# Shaping a minibinder against PLK4

Our target is the cryptic POLO box 1 (CPB1) domain of the human serine/threonine-protein kinase PLK4.

Target sequence: TLRSITSPLVAHRLKPIRQKTKKAVVSILDSEEVCVELVKEYASQEYVKEVLQISSDGNTITIYYPNGGRGFPLADRPPSPTDNISRYSFDNLPEKYWRKYQYASRFVQLVRSK

Starting minibinder: SNLFPNNSDVTVSTLQFSADEDGNLFMTLGFQNGDEVKIFEVQASEKDLIELLDYVLDGAKYEVARDGDILTIKVFEDGELVHTFEFEIVEFLQ

Modelled complex:
Amino acid sequence: TLRSITSPLVAHRLKPIRQKTKKAVVSILDSEEVCVELVKEYASQEYVKEVLQISSDGNTITIYYPNGGRGFPLADRPPSPTDNISRYSFDNLPEKYWRKYQYASRFVQLVRSK
Amino acid sequence: SNLFPNNSDVTVSTLQFSADEDGNLFMTLGFQNGDEVKIFEVQASEKDLIELLDYVLDGAKYEVARDGDILTIKVFEDGELVHTFEFEIVEFLQ
């Protein structure tokens, strides 16, 4: 794992961007929040199955599963949050989300380095 | 030669980026096998960096070898070789 990250990501004053990769869409929103949409392919279409939305100071992580867990078709923006969300602080983020948080953190670092 | 010869459970422990004034991208890569950590600075394209980030997201395992100035990283998912990176190791002259 990427346990070497000891502080929250910071996305203040970064330009909005939306970047599709093979496994995800990573966005810096106009709100300066960071959004990771985890994408799965089913029947030759891509669906957003899980979303992590991270506050601009990196301290609040909101997680939801679009369409009651059935997924939402990939679009030009993240799906709207559903009623069944989970919210964690950076200090209390469950281990199962750490790779996803680290992914977001390194993407922000890459954007900032350009 | 293989830098972790007796274990296939090598993961990425450190991944950091920088760029110079010409826009060349560099990456600090740390690989960990238990308590053993080996860190390299390499030059890489943005495409390779993003692709490596995806493998780290998936929780891939690695086989890492060095031959002179070339770092070879074999990527394994579920025990199968899915990709091979070759990066030039950056050496600083003092």

Every structure and binding outcome here is a computed prediction, and none is an experimental measurement.

## The end of the first helix

We begin with the binder substitutions L57Y and G59E, which together are computed to be strongly favorable. In the first helix, Y57 keeps leucine's contacts with target K100 and Y103, and also lies against K23 and R99. In the following loop, E59 rests on target R99, which glycine only grazed. Fuller coverage of this basic patch may explain the gain, though we cannot credit either substitution alone. This variant becomes the incumbent, the design we build on and compare against.

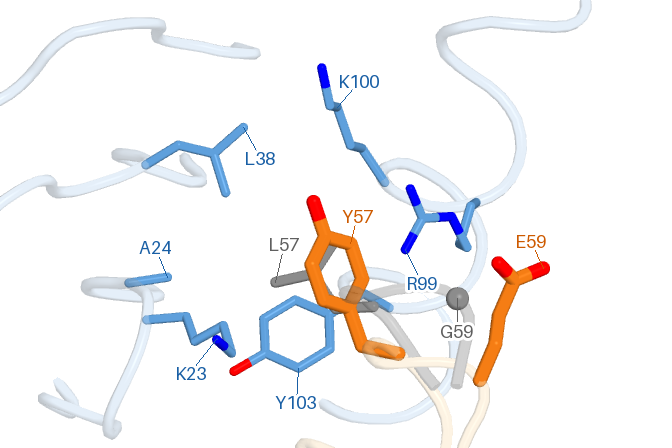
L57Y and G59E near target K23, R99, K100 and Y103, with old side chains gray, new ones orange and target residues blue. Dashes in these pictures mark polar contacts in a single prediction; only those that persist from model to model count as bonds in the text.

## The strands and the helix face

Next come F17I and L53M, a pair computed to be favorable. On the first strand, I17 retains target Q109 and L110 and adds R106. In the helix, M53 extends beyond target R106 to Y103 and F107, perhaps because flexible methionine fits well against aromatic rings. We carry both forward.

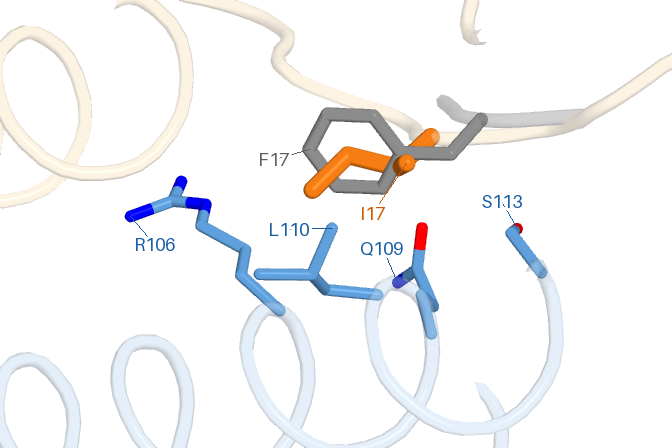
F17I beside target R106, Q109, L110 and S113.

Q16E with M27Q is computed to be unfavorable. Binder position 16 loses its hydrogen bond to target Q109, and binder M53 slips off target F107. Position 27, on the second strand, has no stable target contact before or after, so a polar residue there might be disturbing the binder's own fold. The incumbent stays.

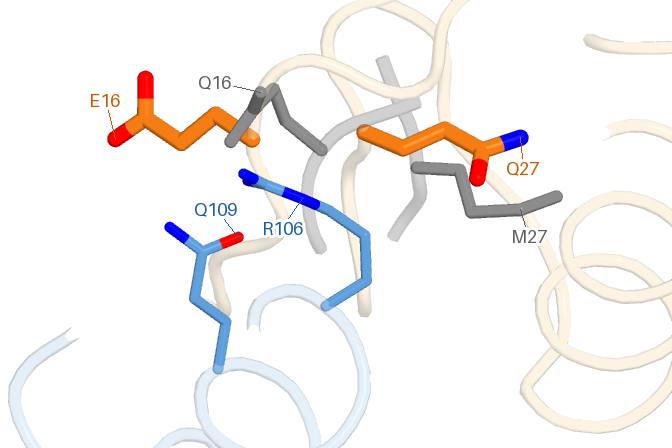
Q16E and M27Q, shown with target R106 and Q109.

Now take I17Q, E46G and D54I: the computed effect is strongly unfavorable. This variant cannot be placed reliably on the target, so we can only ask what it gives up. Binder I17 supplied hydrophobic contact, E46 a salt bridge to target K114, and D54 a hydrogen bond to target Y103. Any of those losses could matter, and we keep none of the substitutions.

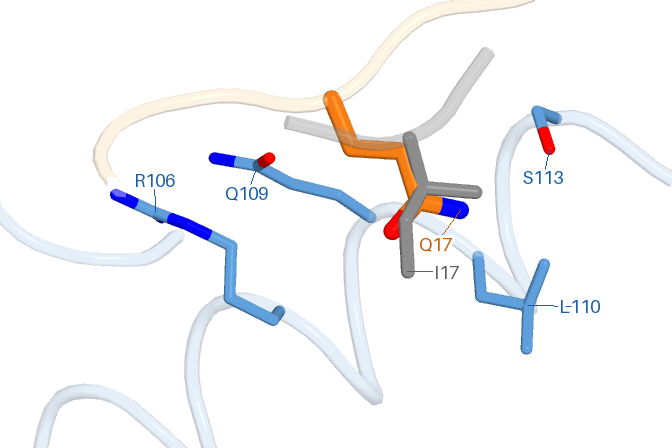
I17Q, shown with target R106, Q109, L110 and S113.

In the helix, V56D, Y57W and D58E are computed to be unfavorable. Where valine hardly reached the target, D56 forms salt bridges with target R99 and R106. Binder W57 shifts its packing from target K23 and R99 to V36 and L38, while binder E58 touches K23 without aspartate's salt bridge. The new ion pairs may not repay the disruption around K23, and the incumbent stands.

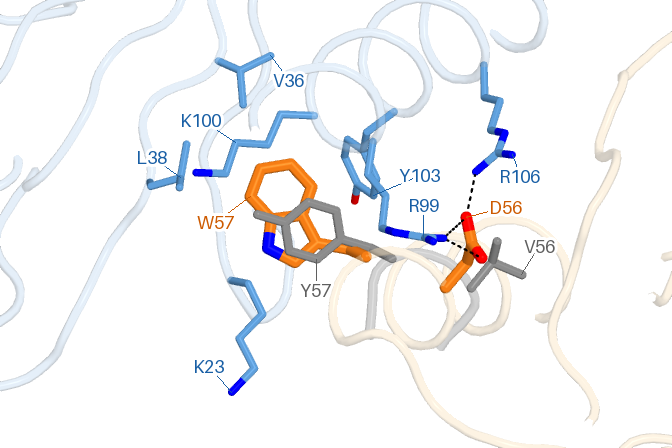
Y57W and V56D among target K23, V36, L38, R99 and R106.

For S13L, A19Y and D54L, the computed result is strongly unfavorable, with no dependable bound structure. In the incumbent, which we retain, S13 skims target L2, little A19 sits against target S113, and D54 meets target K23 and Y103. Tyrosine might crowd its site, and leucine cannot replace aspartate's hydrogen bond.

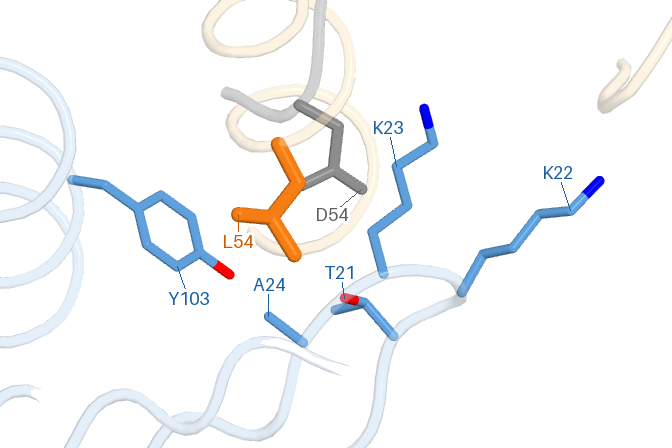
D54L beside target T21, K22, K23 and Y103.

On the strands, L15D and L25T are computed to be highly unfavorable. Binder position 15 trades packing against target R106 for a salt bridge to it, and the shorter T25 keeps target L110 but loses S113. I would infer that the charge pair cannot make up for the leucines' hydrophobic surface. Both leucines stay.

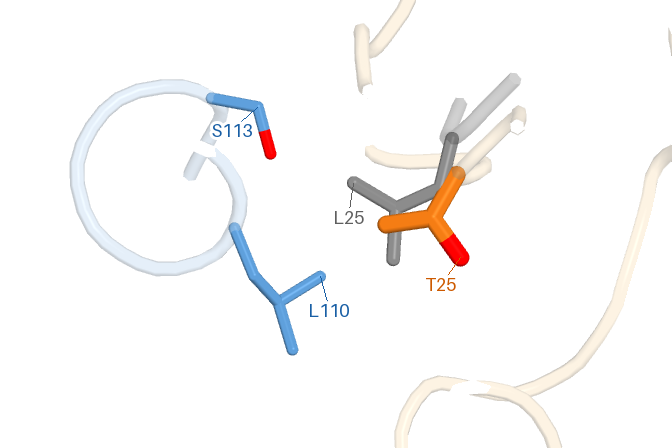
L25T next to target L110 and S113.

What about I17Y with D54Q? This pair is computed to be strongly unfavorable, and its placement is too uncertain to read contacts from. Tyrosine may fit poorly where isoleucine met target R106, Q109 and L110, although phenylalanine was accommodated there. Glutamine lacks aspartate's charge beside target K23. We set the variant aside and notice that every replacement of binder D54 accompanies a large setback, though always alongside other substitutions.

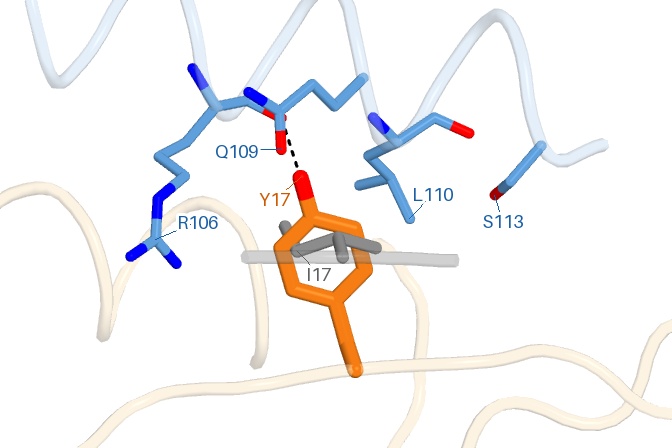
I17Y, shown with target R106, Q109, L110 and S113.

## The rim of the interface

Q16E together with Y57L is computed to be slightly favorable. Here E16 preserves the hydrogen bond to target Q109. The restored L57 gives up packing on target K23 and R99, picks up L38, and keeps K100, Y103 and the backbone hydrogen bond to R99. Binder D54 also gains a hydrogen bond to target T21. This is our new incumbent, and it hints that M27Q was the trouble in the earlier pairing with Q16E.

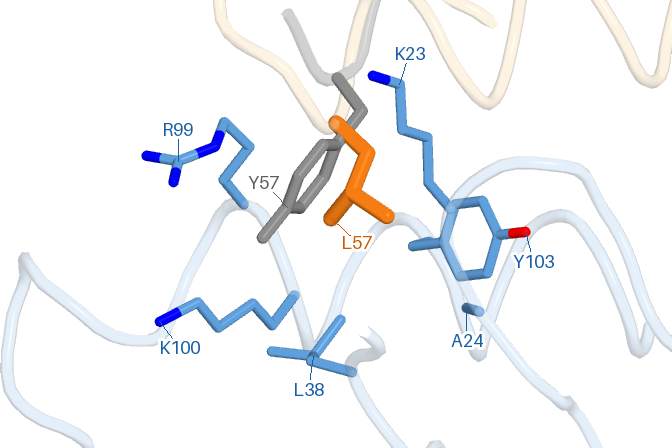
Y57L among target K23, L38, R99, K100 and Y103.

With E16D and E21K, the computed effect is essentially neutral. The shorter acid still hydrogen-bonds to target Q109. Binder loop position 21 makes no lasting target contact with either charge, which may be why the reversal is tolerated. Neither substitution is adopted.

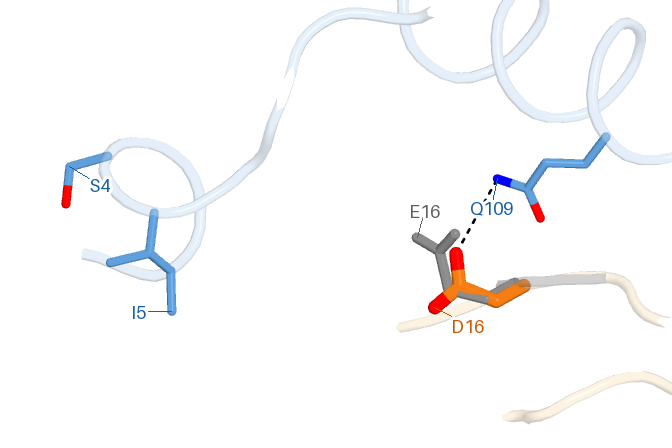
E16D near target S4, I5 and Q109.

T14L and V56Q are computed to make little difference. Unlike threonine, L14 engages target R106, through packing and a backbone hydrogen bond, while Q56 remains at the fringe. But binder L15 stops packing on R106, E16 loses its bond to target Q109, and I17 leaves target L110. Gains and losses seem to cancel, so the incumbent remains.

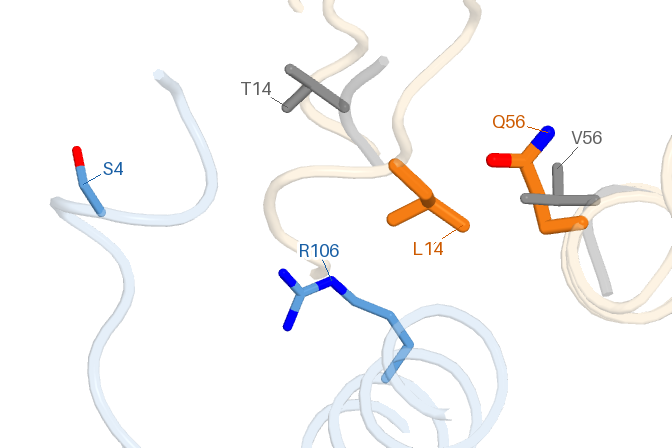
T14L and V56Q, shown with target S4 and R106.

Pair S8D with E16D, and the computed outcome is about even. Binder loop position 8 has no persistent target contact either way, and D16 maintains the hydrogen bond to target Q109. Either acid length appears to serve there, and we stay with the incumbent.

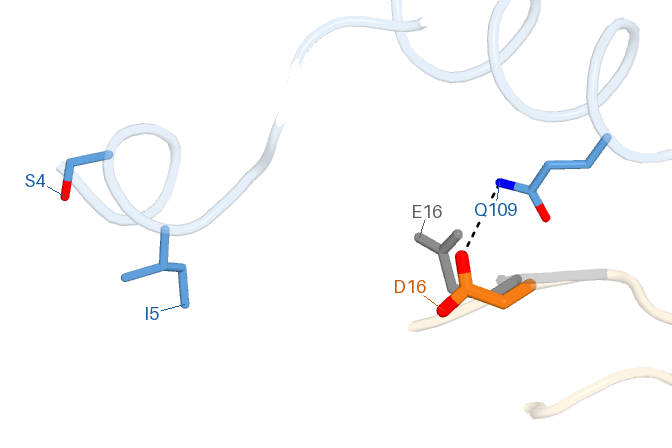
E16D alongside target S4, I5 and Q109.

The combination of S13E, F26L and E59G is computed to be favorable. The local contacts do not explain this: E13 only brushes target L2 and R106, position 26 stays out of the interface, and G59 surrenders a salt bridge to target R99. Elsewhere, binder I17, L25 and E46 gain packing on target Q109, S113 and K114 respectively, so the binder may be settling differently. All three substitutions enter the incumbent.

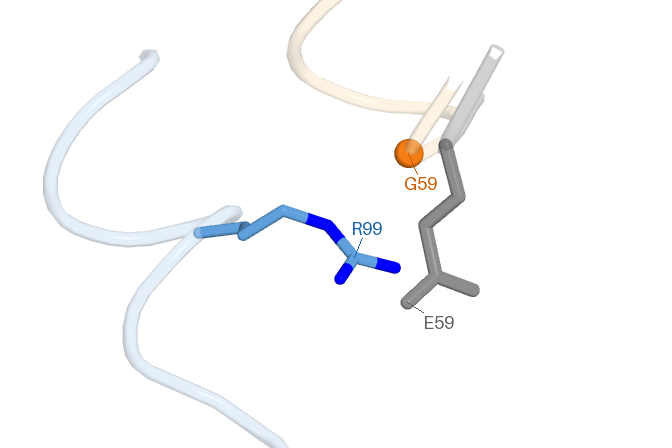
E59G beside target R99.

## Around target L110 and K114

Early in the helix, E46I and I50Q are computed to be unfavorable. I46 loses glutamate's salt bridge to target K114 and scarcely reaches L110. Q50 keeps target L110 but lets go of T21, and binder I17 loses packing as well. Exchanging the polar and hydrophobic character of these positions seems to loosen the patch, so the incumbent holds.

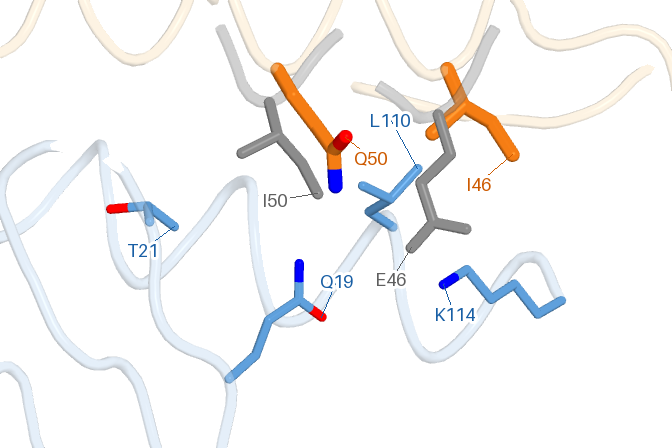
I50Q and E46I with target Q19, T21, L110 and K114.

I17V with E46S is computed to be roughly neutral. The smaller V17 loses target R106 but keeps Q109 and L110, and S46 replaces the salt bridge to target K114 with a hydrogen bond. A polar partner for that lysine may be enough, something neither glycine nor isoleucine offered. The incumbent is unchanged.

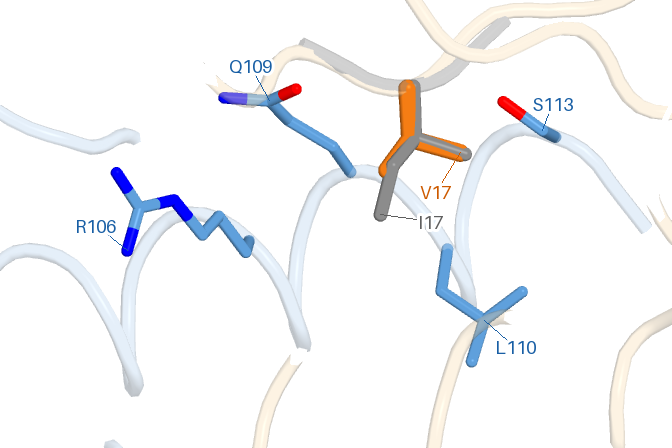
I17V beside target R106, Q109, L110 and S113.

## The whole interface

The best design overall is the variant that brings in S13E, F26L and E59G, and its predicted binding is far more favorable than that of the start.

Final sequence: SNLFPNNSDVTVETLEISADEDGNLLMTLGFQNGDEVKIFEVQASEKDLIELMDYVLDGAKYEVARDGDILTIKVFEDGELVHTFEFEIVEFLQ

Its interface is modelled with confidence, and it differs from the start by S13E, Q16E, F17I, F26L and L53M. Notice that binder positions 57 and 59 have returned to their starting residues despite the large early gain, which suggests that a substitution's value depends on its surroundings.

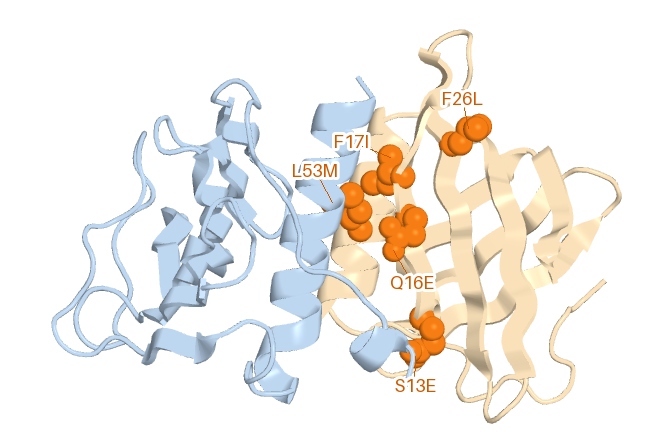
The final complex, with the target pale blue, the binder pale orange and side chains that differ from the start as orange spheres.

So what does this target want? The predictions favor hydrophobic side chains of moderate size along the target helix that carries Y103, R106, F107 and L110. The binder's strands supply L15, I17 and L25, with valine apparently tolerated at 17 and a small A19 beside target S113. Its helix supplies I50, M53 and L57, with tyrosine also accommodated at 57.

Around that core, they favor well-placed polar groups. The leading candidate is binder D54, which hydrogen-bonds to target T21, Y103 and the backbone of K22. Binder D58 pairs with target K23, glutamate or serine at 46 meets target K114, and glutamine or either acid at 16 can bond to target Q109.

Because these substitutions come in groups, the cautions are inferences. The predictions argue against replacing binder D54, making L15, L25, M27 or I50 polar, and removing the polar group at 46. They also give little reason to chase a new salt bridge at the expense of existing packing.